# Designing a minibinder for a Rhizobium SixA phosphatase family protein

Target sequence: MQTTLPTVSRLFLLRHAQSAWPKPGERDFDRQLDTIGRAEAERIGRAAAGMDLSPTLLVCSTAERCKQTAAAFMAAMEHAPDVSLDPDLYSAGPDHYMAICQAVASGSSVMIVGHNPMIEEAFNRLAGARVASSHIPAGFPTAGLAAFTRSGDEPWRLETLLTP

Starting binder: QIREKFLKIIRKLAPHFSKVSADGKNYFKKRYAEEKLDKFSRKLRKAKNKKSLKKVLKLFVEFVKDMDLFSFLPFSMILFLKAQF

This is the structural model for those sequences.
């Protein structure tokens, strides 16, 4: 029951963790996390759990490295989110990411697990250029997790940025 | 020379993005790649010491991984990139 405050919505942007070098003949779509990336994804999941940065819906690229990142992240969560696989997070541009961000229902919490440069562009648009250049001067890192909040219909505001 | 080999890799990649069609679906990624390759080329030429060169090379490799640019490179160039790390 909401008794005193406007409904708060949450949005999380998670870039997949460090990926392996390609094997001969391997499709990029199938390229996996390397050992460092698997450890990154586990660490960011534990850090997020410890800060109560957990979604109820996780929208994940169909690329293997994103699915692996999401799985490692979710393993740290007390309650697993619902998962929606979205191939356009792999194949489309940043407007697709932005459409998901703007469609977040009031009071819900949604995570996007996706790719640069689209995750970085979404971060830049949501945070604004000044805030983005301050937080990610070298760009949005692998396994980086940005958490945004929104009261009612107000613009998204950056709450925190975690790096693994 | 490491710098010149990386510049050669950039020149190998660049033609794949100079013919960007306005189909919309891949326009952002292709324009982004074109701009980034030009920026990396300039940064590599301007890097004055081993530390700054390594910084640029690390960012370049991450960009190549993100954009699936390995498919445009002969495997010998991929091995060369890998050997730097």
């Amino acid at each position: 029951m909401q008794t005193t405050l406007p409904t708060v919505s949450r949005l999380f942007l998670l870039r997949h963790a460090q990926s392996a070098w390609p094997k001969p003949g391997e499709r990029d779509f199938d390229r996996q996390l390397d050992t460092i990336g698997r450890a990154e994804a586990e660490r960011i999941g534990r850090a997020a759990a410890g800060m109560d940065l957990s979604p109820t819906l996780l929208v994940c690229s169909t690329a293997e490295r994103c699915k692996q990142t999401a799985a490692a992240f979710m393993a740290a969560m007390e309650h697993a989110p619902d998962v929606s696989l979205d191939p356009d997070l792999y194949s489309a541009g940043p407007d697709h990411y932005m459409a998901i961000c703007q469609a977040v229902a009031s009071g819900s919490s949604v995570m996007i697990v996706g790719h640069n440069p689209m995750i970085e562009e979404a971060f830049n648009r949501l945070a604004g250029a000044r805030v983005a250049s301050s937080h990610i001067p070298a760009g949005f890192p692998t396994a980086g997790l940005a958490a945004f909040t929104r009261s009612g219909d107000e613009p998204w505001r950056l709450e925190t940025l975690l790096t693994p | 020379q490491i710098r010149e080999k990386f510049l050669k890799i950039i020149r190998k990649l660049a033609p794949h993005f100079s013919k960007v069609s306005a189909d919309g679906k891949n326009y952002f990624k292709k324009r982004y790649a074109e701009e980034k390759l030009d920026k990396f080329s300039r940064k590599l030429r301007k890097a004055k010491n081993k530390k700054s060169l390594k910084k640029v090379l690390k960012l370049f490799v991450e960009f190549v991984k993100d954009m699936d640019l390995f498919s445009f490179l002969p495997f010998s160039m991929i091995l060369f990139l890998k050997a730097q790390f």

The structures and binding effects described here may be plausible, but all are computed predictions and none is a measurement.

## Lys65Asn + Phe70Leu + Lys82Ile

This mutant is predicted to bind much worse than the starting design, our first incumbent. All three original binder residues rest against target Trp21. Lys65 also hydrogen-bonds with the target backbone at Ser19 and Arg31, while Phe70 touches Pro22. The replacements are shorter or lose an aromatic face, which may loosen this grip, though the mutant has no reliable pose to inspect.

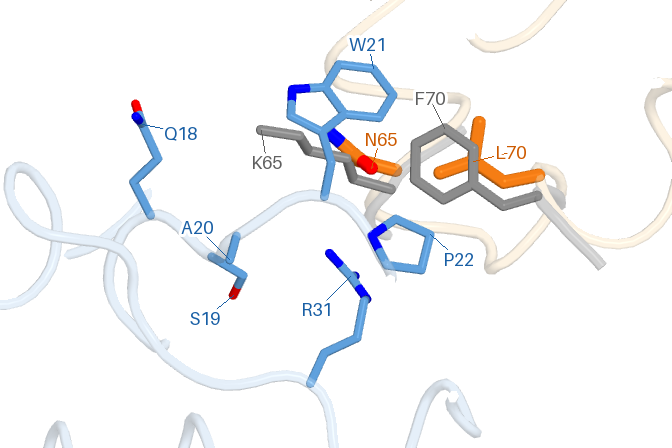
Lys65Asn and Phe70Leu near target Ser19, Trp21, Pro22 and Arg31, with old side chains gray, new ones orange and target residues blue. Dashes in these pictures mark polar contacts in a single prediction; the text goes by what most predictions agree on, which may be fewer bonds.

## Tyr32Asn + Asp68Thr + Phe70Met

These substitutions are expected to reduce affinity sharply. Threonine removes a negative charge from beside target Asp28, which looks helpful. But the binder also gives up two rings, Tyr32 against target Pro117 and Phe70 against Trp21 and Pro22. Aromatic faces pack well on proline, so their loss may explain why no convincing complex emerges.

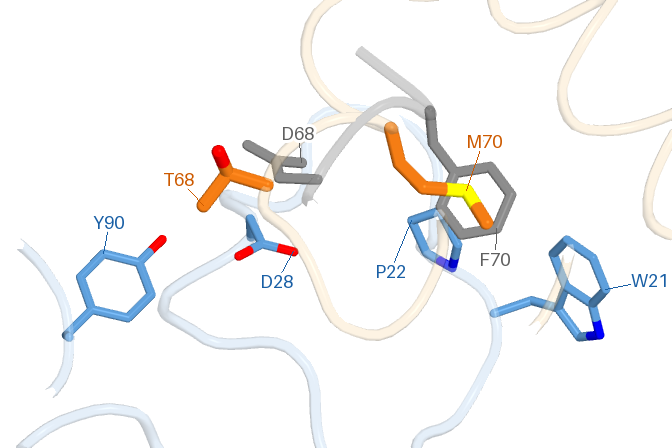
Phe70Met and Asp68Thr beside target Trp21, Pro22 and Asp28.

## Phe28Lys + Ile78Phe + Phe85Val

The combination is predicted to be strongly deleterious, and its placement is uncertain. In the incumbent, Ile78 and Phe85 only graze target Trp21, whereas Phe28, on the binder's second helix, lies against target Pro94, Pro117 and Glu121. Putting a charged lysine between those prolines is the likeliest problem.

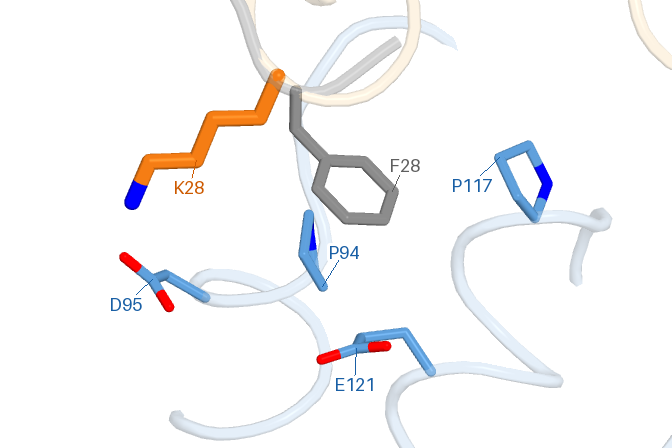
Phe28Lys, laid onto the earlier design's pose, with target Pro94, Pro117 and Glu121.

## Asp68Leu + Ser71Val + Leu73Ala

Changing these three binder loop residues is expected to reduce affinity greatly, leaving no dependable pose. The contacts do not explain it: Ser71 and Leu73 have no lasting target partner, and leucine removes Asp68's apparent repulsion with target Asp28. The loop's own shape may matter.

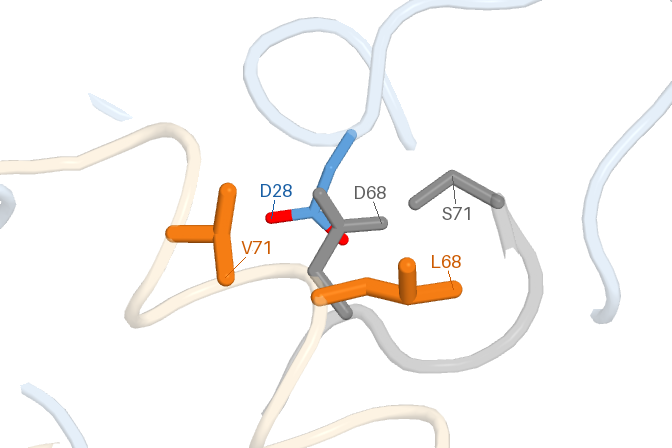
Asp68Leu and Ser71Val, laid onto the earlier design's pose, near target Asp28.

## Lys25Gln + Tyr32Glu + Phe70Trp

The mutant is predicted to bind far worse. Lys25 has no stable contact to lose in this incumbent. Glutamate, however, replaces the ring on target Pro117 with a charge, and tryptophan adds bulk against target Trp21 and Pro22. Without a trustworthy pose, either remains a suspect.

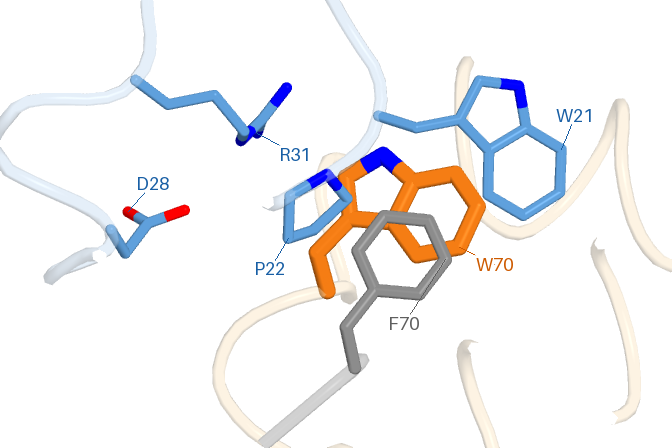
Phe70Trp beside target Trp21, Pro22, Asp28 and Arg31.

## Asp66Phe + Met67Arg + Phe75Tyr

This set is also predicted to be severely deleterious, with no settled binding mode. Phenylalanine cannot keep Asp66's salt bridge to target Arg15, and arginine brings charge to where Met67 meets target Pro117. Both seem more disruptive than adding a hydroxyl to Phe75, which sits on target Pro24.

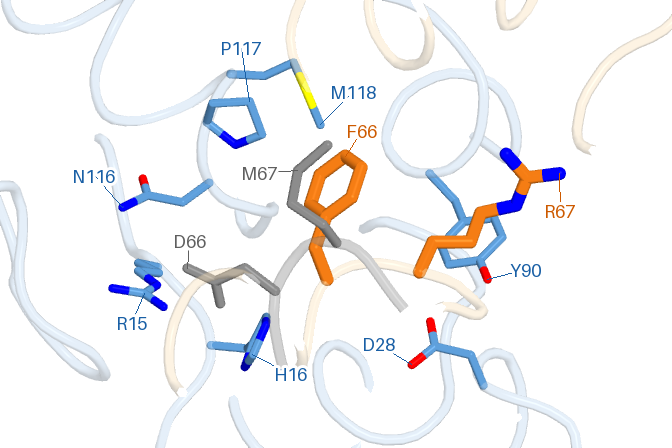
Asp66Phe and Met67Arg near target Arg15, His16, Asp28 and Pro117.

## Asp66Glu + Lys82Asp + Phe85Gln

Together these are predicted to be roughly neutral, so the incumbent stays. The longer Glu66 keeps the salt bridge to target Arg15, hydrogen-bonds to His16 and touches Asn116. Binder Asp82 still lies against target Trp21 and adds a hydrogen bond to it, while Gln85 remains peripheral. Elsewhere, binder Glu62 and Val64 pick up contacts, but Phe75 leaves target Pro24. Extra contacts need not add up to a better design.

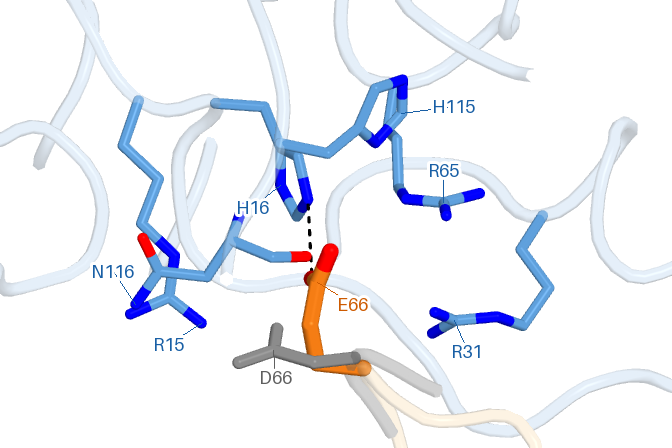
Asp66Glu with target Arg15, His16 and Asn116.

## Phe28Leu + Tyr32Asn + Leu81Gln

A large drop in affinity is expected, and no credible pose is found. The binder loses both rings on target Pro117, while its Leu81, against target Trp21, turns polar. Leu28 remains hydrophobic but may be a poor stand-in for a flat ring spanning two prolines.

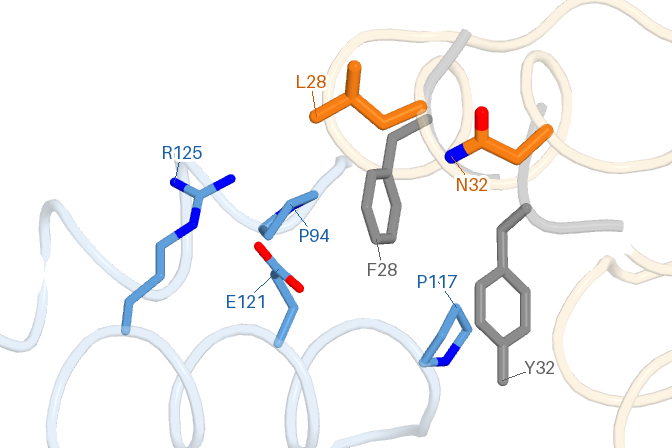
Phe28Leu and Tyr32Asn, laid onto the earlier design's pose, near target Pro94, Pro117 and Glu121.

## Phe28Leu + Asp66Glu + Phe85Trp

This mutant is predicted to bind much worse, again without a clear pose. Glu66 kept the bridge to target Arg15 in the neutral mutant, and Phe85 only brushes target Trp21. Suspicion therefore falls on losing the Phe28 ring, although the bulky Trp85 cannot be excluded.

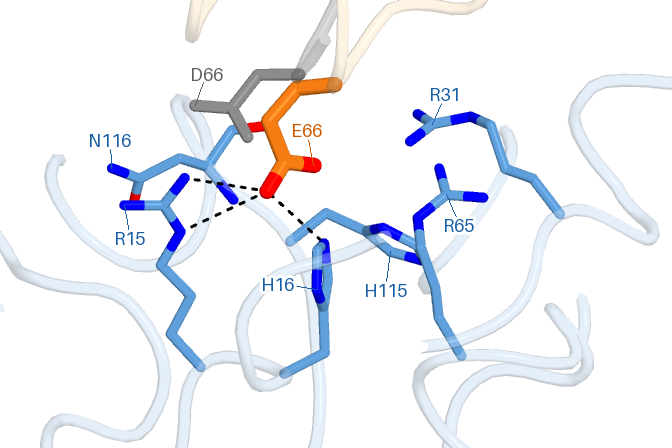
Asp66Glu near target Arg15, His16, Arg31 and Arg65.

## Lys29Met + Lys43Phe + Met77Gln

These substitutions are expected to enhance affinity, and the mutant becomes the incumbent. Lys29 hydrogen-bonded to the backbone of target Tyr90 and touched Met118; Met29 instead settles on Pro117. Binder position 43, previously without a steady partner, now lays a phenylalanine on target Pro137 and Ala138. Both put nonpolar side chains on nonpolar surface, a plausible source of the gain. Gln77 makes no lasting contact.

The pose also shifts. Binder Lys25 reaches the backbone of target Ser91 and Ala92, Met67 leaves target Pro117, and Asp68 escapes the like charge of target Asp28. No single substitution can take the credit.

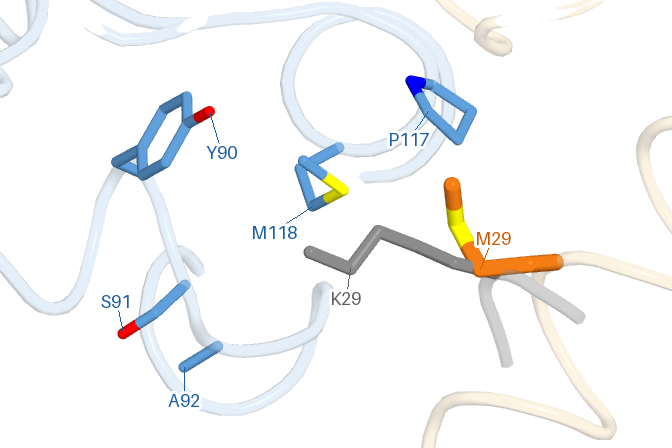
Lys29Met among target Tyr90, Pro117 and Met118.

## Phe40Trp + Val64Ala + Leu81Lys

The trio is predicted to be beneficial and is carried into the next incumbent. Phe40 hardly reached target Ala138, but tryptophan has a ring NH to donate and hydrogen-bonds to that residue's backbone. Lys81 packs against target Trp21 as leucine did, presumably through its hydrocarbon stem. Position 64 has no steady contact before or after.

Binder Tyr32 also gains a hydrogen bond to target Glu120, and Lys58 packs against Gln18. The gains apparently outweigh the losses, which include binder Asp66's bridge to target Arg15 and Lys25's hydrogen bond to Ala92.

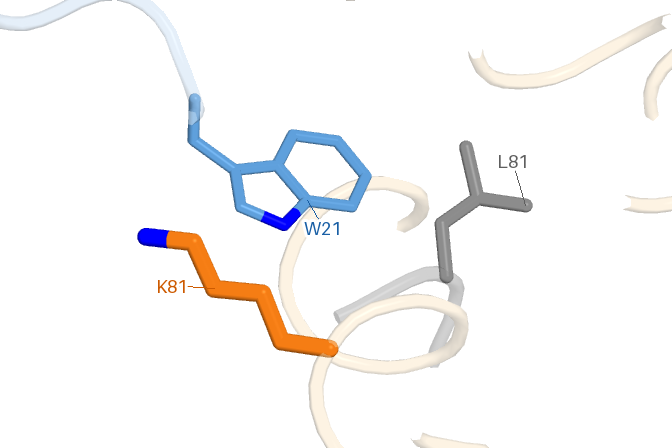
Leu81Lys beside target Trp21, with the old binder laid onto the new pose.

## Lys58Arg + Leu73Ala + Ser76Leu

Against the new incumbent, this mutant is predicted to bind far worse. Arg58, on the binder's third helix, keeps lysine's salt bridge to target Glu40 and hydrogen bond to Gln18, but loses the bond to Thr142 and the packing on Gln18. Ala73 and Leu76 newly touch target Trp21, and Asp66 regains Arg15. Yet binder Glu62 loses its hydrogen bonds to target Ser19, and Lys25 its bond to Ser91. This polar network may matter more than extra packing on Trp21.

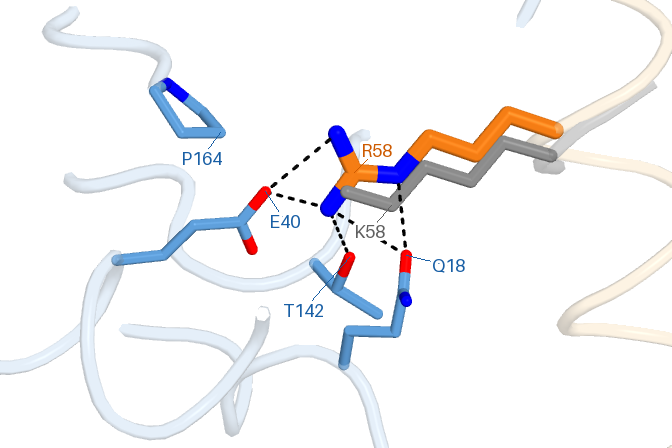
Lys58Arg with target Gln18, Glu40 and Thr142.

## Lys25Val + Leu59Val + Asp68Leu

These changes are expected to reduce affinity heavily, and no reliable complex forms in the model. Lys25 now hydrogen-bonds to the backbone of target Tyr90 and Ser91, which valine's side chain cannot do. Val59 may fall short of target Ala138 and Gly139, where leucine rests. Asp68 has no steady contact to lose.

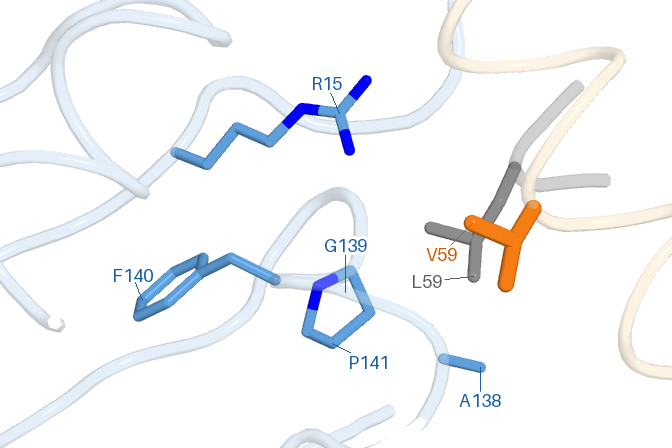
Leu59Val near target Ala138, Gly139 and Pro141.

## Tyr32Asn + Lys39Met + Lys65Gln

The predicted effect is strongly deleterious, with the pose unresolved. Each substitution disturbs a hydrogen bond to the target: Tyr32 to Glu120, Lys39 to the Pro137 backbone, and Lys65 to the Ser19 backbone. Methionine cannot replace the lysine donor, and the shorter amides may lack the reach.

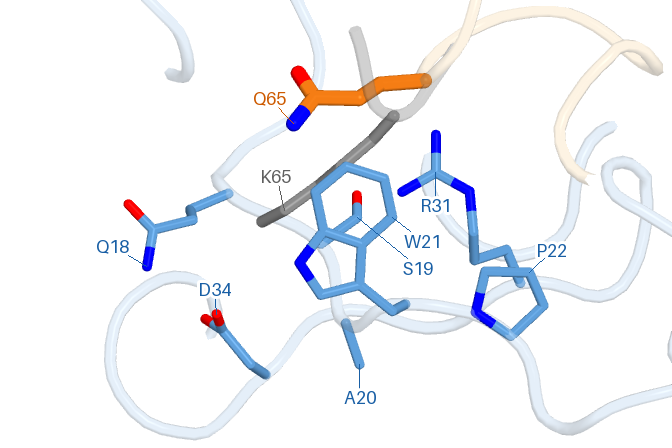
Lys65Gln beside target Ser19, Ala20, Trp21 and Pro22.

## Tyr32Lys + Gln77Ile + Phe85Ile

This mutant is predicted to bind much worse and has no well-defined pose. Lysine could pair with target Glu120, but lacks tyrosine's flat face for Pro117. The isoleucines may contribute too, since in the incumbent Gln77 touches target Trp21 and the Phe85 backbone hydrogen-bonds to target Gln18.

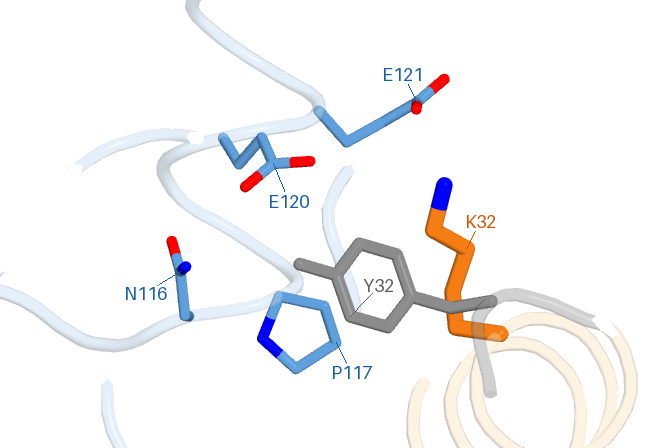
Tyr32Lys near target Pro117, Glu120 and Glu121.

## Phe28Tyr + Phe43Arg + Lys81Gln

A steep loss of affinity is expected. Tyr28 contacts target Gly93 and Pro94 but no longer Pro117 or Glu121, suggesting that even an added hydroxyl fits poorly. Arg43 keeps target Ala138 but loses Pro137, while Gln81 stays on Trp21. Binder Lys25 and Lys36 also lose hydrogen bonds to the target backbone at Ser91 and Ala138, so the second helix seems less well seated.

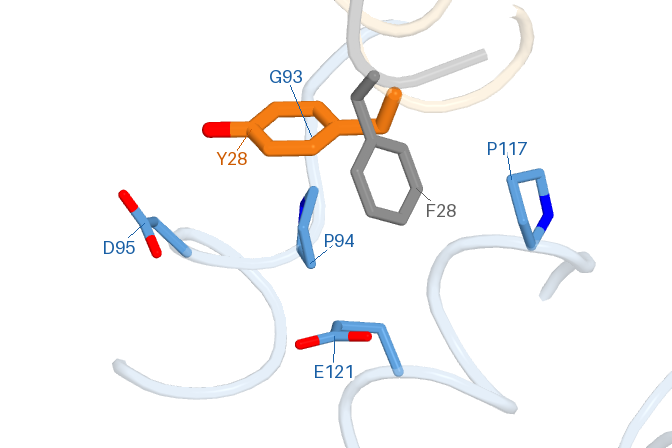
Phe28Tyr with target Gly93, Pro94, Pro117 and Glu121.

## Phe28Val + Tyr32Trp + Phe70Ile

The combination is predicted to be highly deleterious. Of Phe28's target partners, the small Val28 retains only Pro94. Trp32 covers target Asn116, Pro117 and Glu120 but loses tyrosine's hydrogen bond, and Ile70 comes off target Trp21. Binder Lys25 and Lys36 again lose their bonds to Ser91 and Ala138, hinting that ring packing and hydrogen bonding support each other.

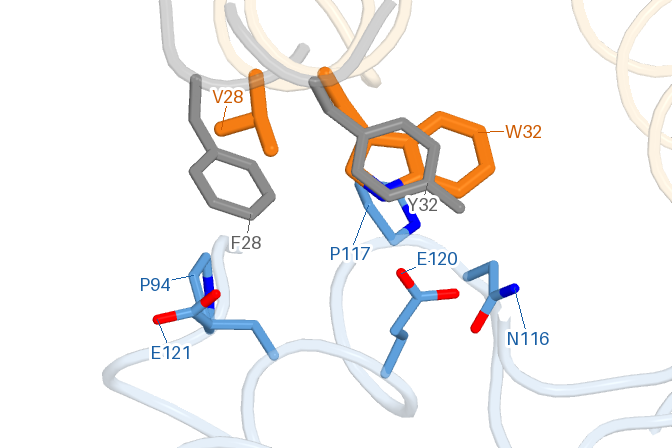
Tyr32Trp and Phe28Val near target Pro94, Asn116, Pro117 and Glu120.

## The final design

The best design carries Lys29Met + Phe40Trp + Lys43Phe + Val64Ala + Met77Gln + Leu81Lys. It is predicted to bind far better than the start, with a confidently modelled interface.

Final binder: QIREKFLKIIRKLAPHFSKVSADGKNYFMKRYAEEKLDKWSRFLRKAKNKKSLKKVLKLFVEFAKDMDLFSFLPFSQILFKKAQF

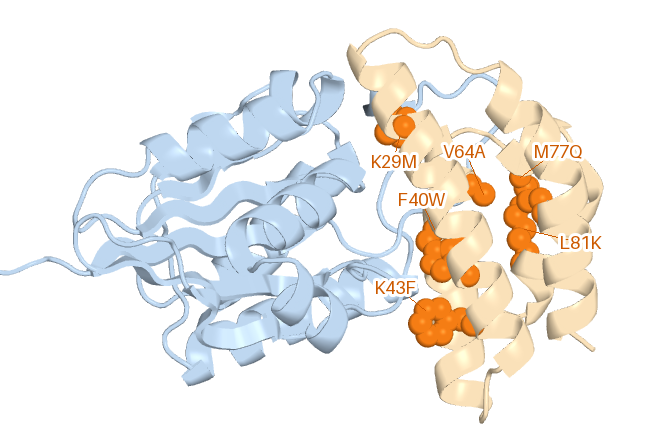
The final complex, with the target pale blue, the binder pale orange and side chains that differ from the start as orange spheres.

## What this target wants from a binder

Because substitutions always came in groups, individual preferences are inferences. On the binder's second helix, the predictions favor nonpolar packing on target prolines: Phe28 across Pro94 and Pro117, Met29 and Tyr32 on Pro117, and Phe43 on Pro137. They also favor long hydrogen-bond donors that reach the target backbone, with Lys25 at Tyr90 and Ser91, Lys39 at Pro137, and Lys36 and Trp40 at Ala138. Tyr32 and Lys36 additionally engage target Glu120.

On the third helix, the favored residues are mostly long and charged: Lys58 for target Gln18, Glu40 and Thr142, and Glu62 and Lys65 for Ser19. An acid at binder position 66 suits the nearby target arginines, finally Arg31 and Arg65, despite neighboring Asp28. Binder Leu59 covers target Ala138 and Gly139, while Val61, Lys65, Phe70, Gln77, Phe80 and Lys81 surround target Trp21 with rings and hydrocarbon stems.

The predictions argue against replacing binder Phe28, Tyr32 or Phe70, even with another aromatic, since every mutant that did so fared far worse. They also discourage shortening the hydrogen-bonding lysines or trading the polar network for more packing on target Trp21.